Q: What surface of the target, an AAA domain-containing protein, does this 69-residue minibinder cover?
Target: MNKYCDLYDVLERFVGLVKPVEFGLQLGFKDHQIIGELRSVGLHLPRQSGKTTLLSKWCSKHPDEVFIVHGSSPWLEAFKRLSNLPELPPWVSISKIRDNQPLLTDHSTLKKIKYVVVYGSSVIFSYCGLKRKDFNQWVADTFGTEIVVIHLG
Starting binder: GLEFLQELADAFAEAMEEAKDEARELLKEKEEQGDKELAKQVRQFLKRMDKKMVKFGEYVEKKMEEAQS

Computed backbone of the complex, before any changes:
């Protein structure tokens, strides 16, 4: 008899299926290909589908390991109000990434990050002007290739 | 050489097929539970894996052409 699975458990299972960086290195993948082809997972979640609740749970289960990429201040402000997290994870807007602006987050904090969560991924990439290839390269440059990218679209 | 590239490509394809089998088992689980939304997420995951396999095949073809040039 299977135990109850919810959206969080499904996401954990998807993250568990990412491939080791070693496959990419052996096949001659560039860093952005390692991120995009091997180490990215996603959920296609419509508005009011529990994205905020899912992200809050992911952050509580992976303390100090989550970095948030978002497309708009209203979404981030809603997350701040609703999350009940003792501290918010570090974050950046996609426009700062597109415009190559330096992060305010210190390096010691960045080194702990294992998951980059793109909140509203399908929406923000439709309008921001940053190609997914360039986003994936930015992830590799900022966090290394061992990172897992989670798209909450 | 081409033989080494082929061995690596086969190992990657095998690893991807194993991951698809795990996802197919998860899909059956969610369908049996009647969880239509979670089953949809798993079907979309499988579709994305299929797209990655096609893209991988194109990558390997390109690498083999480059090695023969």
């Amino acid at each position: 008899m299977n135990k109850y699975c919810d959206l969080y458990d499904v996401l954990e299972r998807f993250v568990g299926l990412v491939k080791p960086v070693e496959f990419g290195l052996q096949l001659g993948f560039k860093d952005h290909q390692i991120i995009g082809e091997l180490r990215s997972v996603g959920l296609h979640l419509p508005r009011q589908s529990g994205k905020t609740t899912l992200l809050s749970k992911w952050c509580s289960k992976h303390p100090d390991e989550v970095f948030i990429v978002h497309g708009s201040s209203p979404w981030l402000e809603a997350f701040k109000r609703l999350s009940n997290l003792p501290e918010l994870p570090p974050w950046v807007s996609i426009s700062k990434i597109r415009d190559n602006q330096p992060l305010l987050t210190d390096h010691s904090t960045l080194k702990k990050i294992k998951y980059v969560v793109v909140y509203g991924s399908s929406v923000i990439f439709s309008y921001c002007g940053l190609k997914r290839k360039d986003f994936n390269q930015w992830v590799a440059d900022t966090f290394g290739t061992e990172i897992v990218v989670i798209h909450l679209g | 050489g081409l033989e080494f590239l082929q061995e690596l490509a086969d190992a990657f394809a095998e690893a991807m097929e194993e991951a698809k089998d795990e996802a197919r088992e998860l899909l059956k689980e969610k369908e049996e539970q009647g969880d239509k939304e979670l089953a949809k997420q798993v079907r979309q995951f499988l579709k994305r894996m299929d797209k990655k396999m096609v893209k991988f095949g194109e990558y390997v073809e390109k690498k083999m052409e480059e090695a023969q040039s």

A: Two binder helices cover a largely hydrophobic patch, including target F14, L17, F23 and L27, bordered by the charged R13, K19 and E37. All structures and binding effects here are computed, not measured.

Q: How does a candidate with binder mutations M16→D and F45→V fare?

A: It underperforms the starting design in silico. Originally M16 rests against target K19, and F45 against target F14 and L17. The candidate has no reliable pose, so its contacts are unknown, though both mutations remove nonpolar bulk that may be needed.

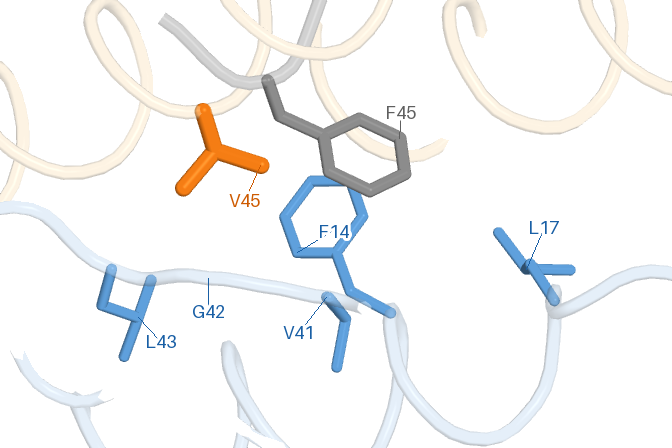
F45→V near target F14 and L17, with the old side chain gray, the new one orange and target residues blue. Throughout, dashed lines are the polar contacts of just the one model drawn; the text goes by what most predictions agree on, which may be fewer bonds.

Q: What about A15→D, E29→S and F45→W?

A: The modelled interaction gets weaker, and the binder's placement becomes uncertain. In the incumbent, still the starting design, A15 lies against target F23 and hydrogen-bonds through its backbone to target K19, while E29 grazes target R13. A charge beside F23 or an oversized ring at 45 could be responsible.

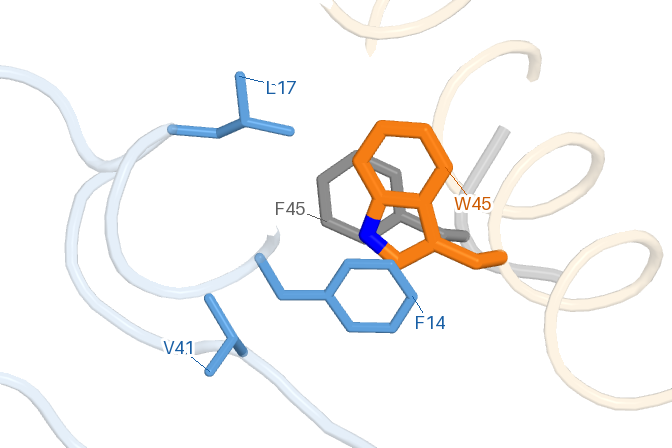
F45→W beside target F14, L17 and V41.

Q: And L26→Y with K63→E?

A: This candidate is less likely to bind, by the model. L26 leans on target R13, and K63 just reaches target L27. With no trustworthy pose for the replacements, the cause stays open.

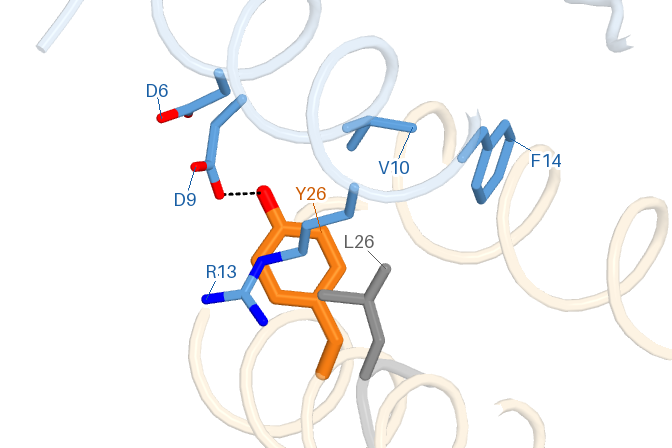
L26→Y near target V10, R13 and F14.

Q: What do E22→I and Q44→T do?

A: The pair is predicted to be damaging, so the starting design remains the incumbent. Its E22 sits against target L17, and its Q44 brushes target H44. Isoleucine would seem to suit a leucine neighbor, but the candidate's pose is too uncertain to explain the loss.

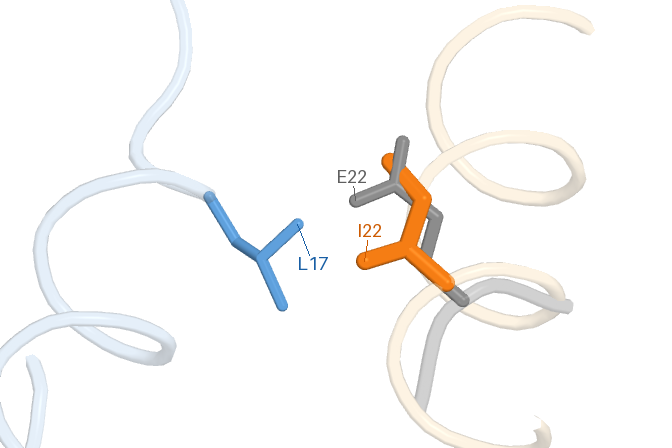
E22→I next to target L17.

Q: How about A19→S with E37→M?

A: It outperforms the incumbent by a wide margin in silico and replaces it. Binder S19 keeps alanine's contact with target L17 and adds a hydrogen bond to target K19. Binder position 37, previously without a steady partner, now grazes target L7, and binder Q41 gains contact with target L45. The new hydrogen bond is a plausible contributor, but the mutations are not separated.

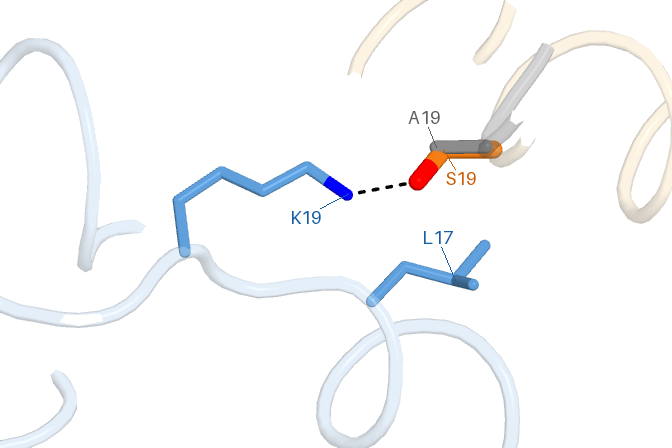
A19→S beside target L17 and K19.

Q: What follows from A9→I and V42→H?

A: The modelled interaction gets much weaker. In the incumbent, A9 only skims target L27, and V42 nestles against target F14. No dependable pose emerges, but a larger, polar histidine may fit that hydrophobic spot poorly.

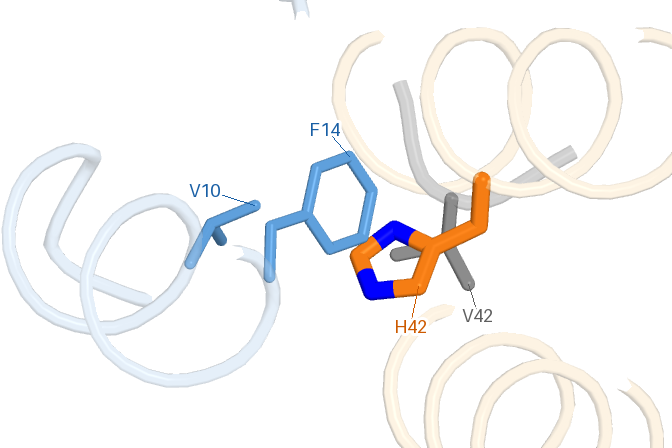
V42→H near target V10 and F14.

Q: And A15→Q with E22→D?

A: Binding is far less likely, by the model. Q15 retains the backbone hydrogen bond to target K19 and the contact with target F23, while the shorter D22 nearly loses target L17. Reduced cover of that leucine may matter, though the contacts hardly account for so large a drop.

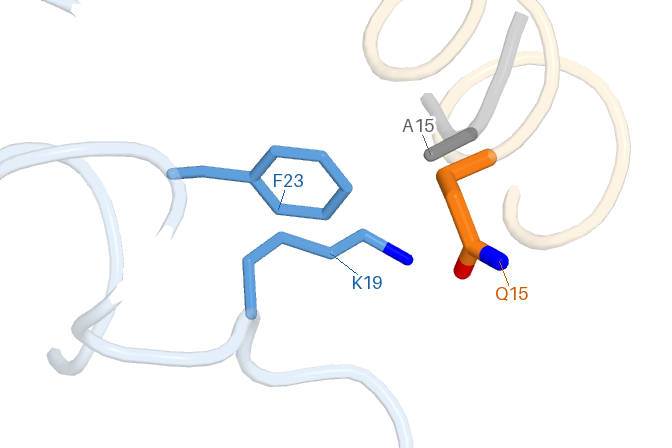
A15→Q beside target K19 and F23.

Q: What happens with F12→Y and Q33→L?

A: Both are predicted to be tolerated, with no real gain, so the incumbent stays. Y12 meets target F23, L27 and L38 just as phenylalanine does, suggesting that the ring is what counts. Neither residue at binder position 33 holds a steady contact.

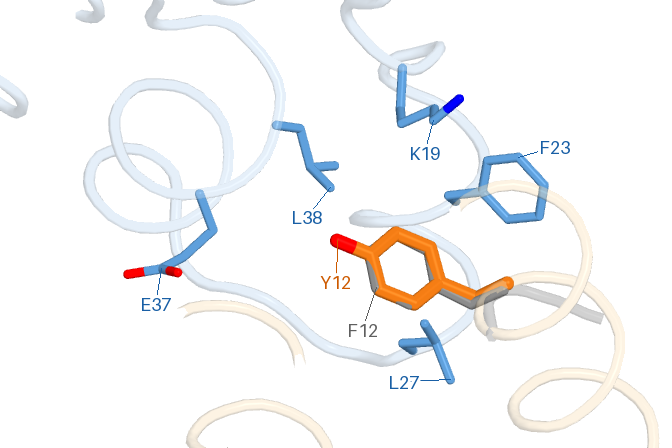
F12→Y among target F23, L27 and L38.

Q: How does A15→S with L26→M compare?

A: The modelled interaction gets stronger, and both mutations are carried forward. S15 keeps alanine's contacts and adds a side-chain hydrogen bond to target K19, whose amino group suits a hydroxyl partner. Flexible M26 reaches target F14 as well as R13. Either could drive the gain. Elsewhere, binder F56 picks up target F29, while binder K30 comes close to the like-charged target R13.

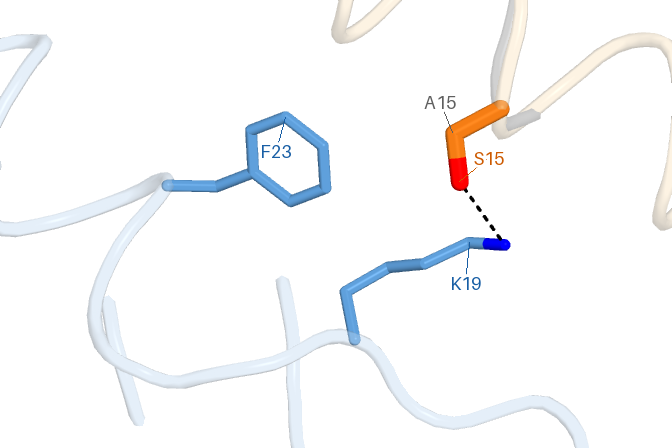
A15→S beside target K19 and F23.

Q: What about Y59→K and K63→R?

A: The candidate performs about level in silico and is not kept. K59 still lies against target L27 and F29 but lacks tyrosine's hydrogen bonds to the backbone of target L27 and G28. R63 now bonds to the L27 backbone, perhaps compensating. Other contacts shift both ways: binder F56 gains target F23, for example, while binder R48 loses its bond to target G42.

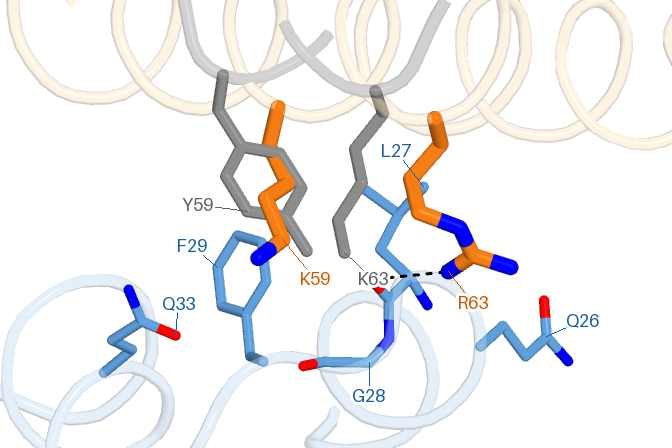
Y59→K and K63→R near target L27, G28 and F29.

Q: And E22→I, A23→V and Q41→V together?

A: This combination is predicted to be advantageous and becomes the incumbent. I22 gives target L17 a fully nonpolar partner, and V23 newly brushes it. V41 gives up glutamine's packing on target L43 and L45 and its hydrogen bond to the target H44 backbone, leaving only light contacts.

Binder M37 gains target P46, binder F45 trades target L17 for V41, and binder V42 loses target F14. Binder K30 is no longer near target R13. Better cover of L17 or less repulsion might explain the gain. E22→I also belongs to the losing pair with Q44→T, so its effect cannot be judged alone.

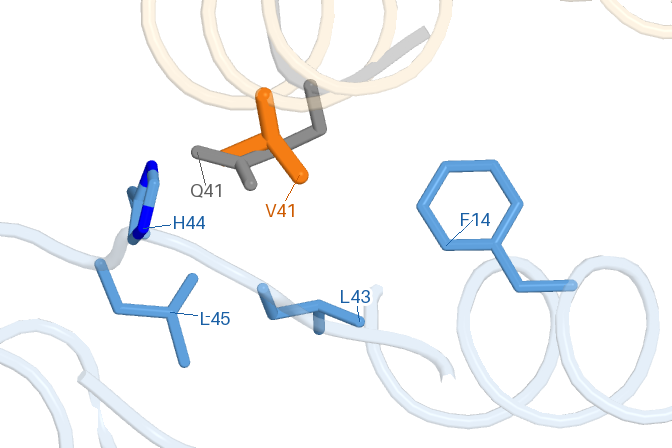
Q41→V near target F14, L43, H44 and L45.

Q: What comes of F12→Y with L38→I?

A: The modelled interaction is essentially unchanged, and the incumbent stands. Y12 keeps target F23, L27 and L38 but drops the contact F12 now makes with target K19. Binder I38 holds target D6 and L7 but loses V10. Neither lost contact appears critical.

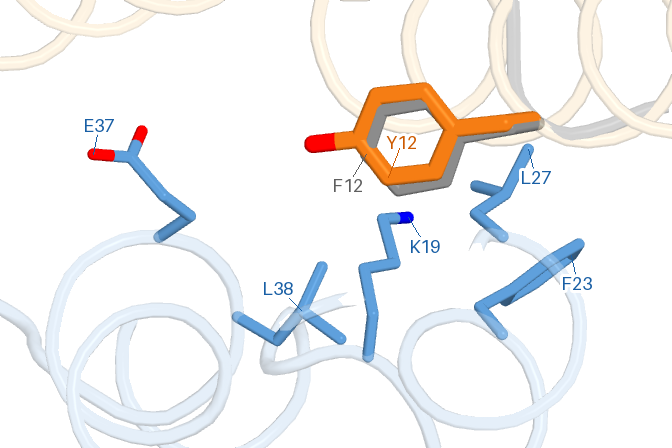
F12→Y near target K19, F23, L27 and L38.

Q: How do Q33→A, K55→R and K63→R fare?

A: The candidate is about as likely to bind, by the model, and is set aside. A33 loses the contact Q33 now has with target Y4. R55 preserves the salt bridge to target E37 without lysine's packing, and R63 bonds to the target L27 backbone. Either positive residue seems to serve at 55.

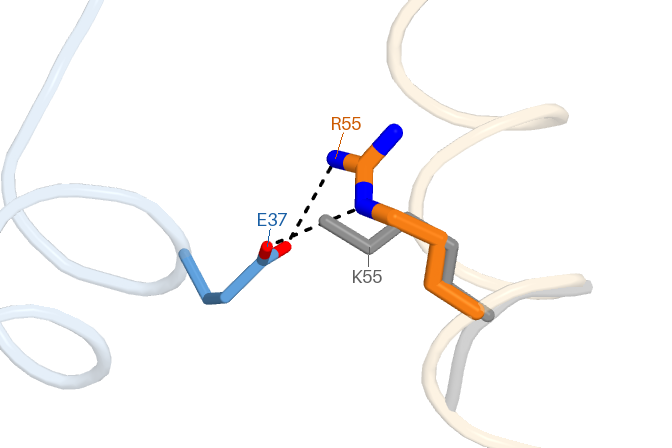
K55→R opposite target E37.

Q: And A11→N, S15→Q and F45→L?

A: These are predicted to be severely damaging. N11, like alanine, scarcely reaches target F23. Q15 stays against F23 but loses both hydrogen bonds to target K19, and L45 keeps target F14 but loses target V41. Binder F12 also slips off target K19, and binder M26 off target V10, although binder V42 regains target F14. The result fits a preference for a small residue at 15 and phenylalanine at 45, without isolating either.

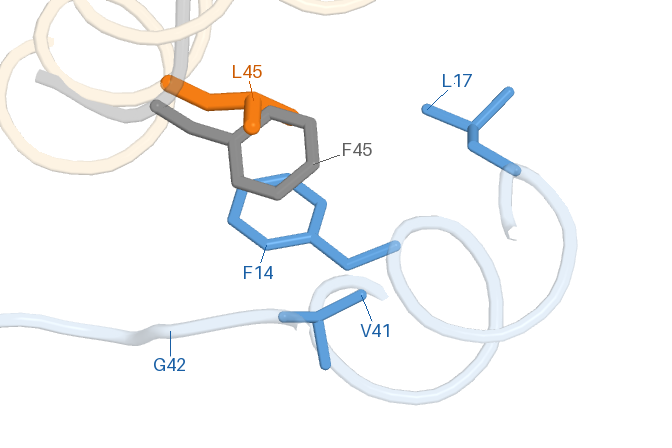
F45→L near target F14, L17 and V41.

Q: What about M16→A and I22→V?

A: In silico, the candidate roughly matches the incumbent, which stays. A16 nearly lets go of target K19, while V22 still rests on target L17. Methionine's bulk therefore looks dispensable here, which hints that the loss with M16→D and F45→V owes more to the added charge or to position 45.

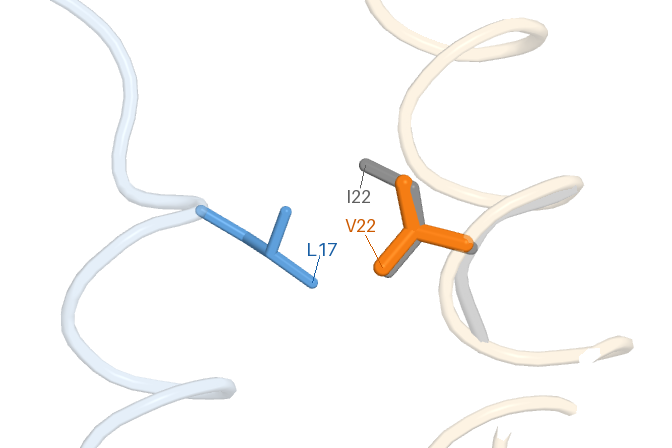
I22→V next to target L17.

Q: And L8→A, F12→Y and M26→F?

A: They are predicted to be tolerated, without improvement. A8 keeps target Q26 and adds target L27, Y12 again loses only target K19, and F26 covers target V10, R13 and F14 as methionine does. Binder F45 regains target L17. An aromatic ring can apparently fit at 26, so ring size alone is an unlikely explanation for the result with L26→Y and K63→E.

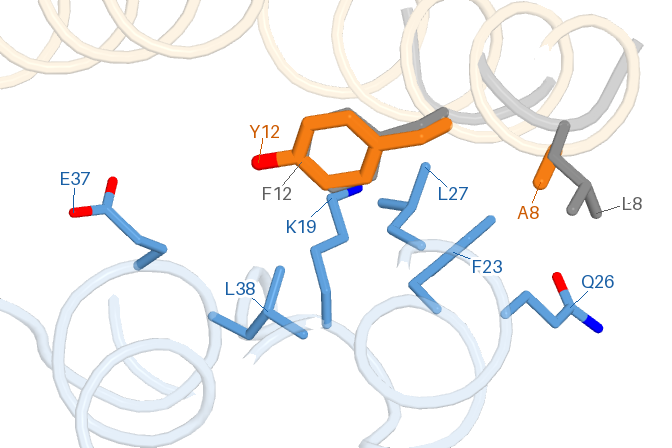
F12→Y and L8→A near target F23, Q26 and L27.

Q: Which design comes out best overall?

A: The incumbent carrying A15→S, A19→S, E22→I, A23→V, L26→M, E37→M and Q41→V. It far outperforms the starting design in silico, with a confidently predicted interface.
Final binder: GLEFLQELADAFAESMEESKDIVREMLKEKEEQGDKMLAKVVRQFLKRMDKKMVKFGEYVEKKMEEAQS

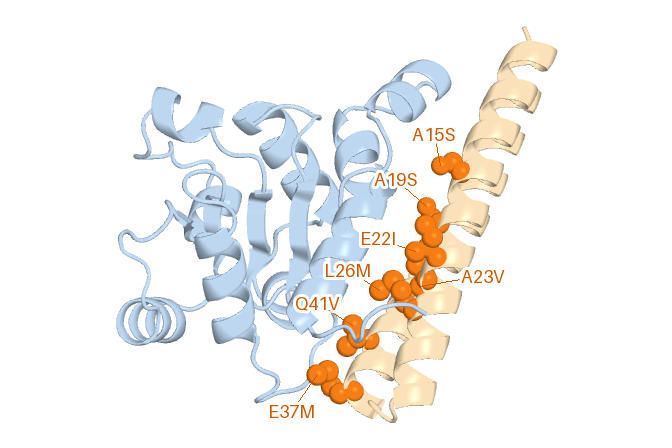
The final complex, with the target pale blue, the binder pale orange and side chains that differ from the start as orange spheres.

Q: What does this target want from a binder?

A: The predictions favor hydrophobic cover with well-placed polar partners. That means phenylalanine or tyrosine at binder 12 against target F23, L27 and L38, isoleucine or valine at 22 against target L17, methionine or phenylalanine at 26 over target V10, R13 and F14, and phenylalanine at 45 against target F14. Serines at binder 15 and 19 supply hydrogen bonds to target K19, and lysine or arginine at 55 pairs with target E37. In the best model, binder F56 and Y59 also cover target L27 and F29, binder E29 pairs with target R13, and binder R48 and K52 bond to the target backbone.

The predictions argue against aspartate or glutamine at binder 15, aspartate at 16 or 22, histidine at 42, and valine, leucine or tryptophan at 45. Each appears only alongside other mutations, so these are cautions rather than firm rules.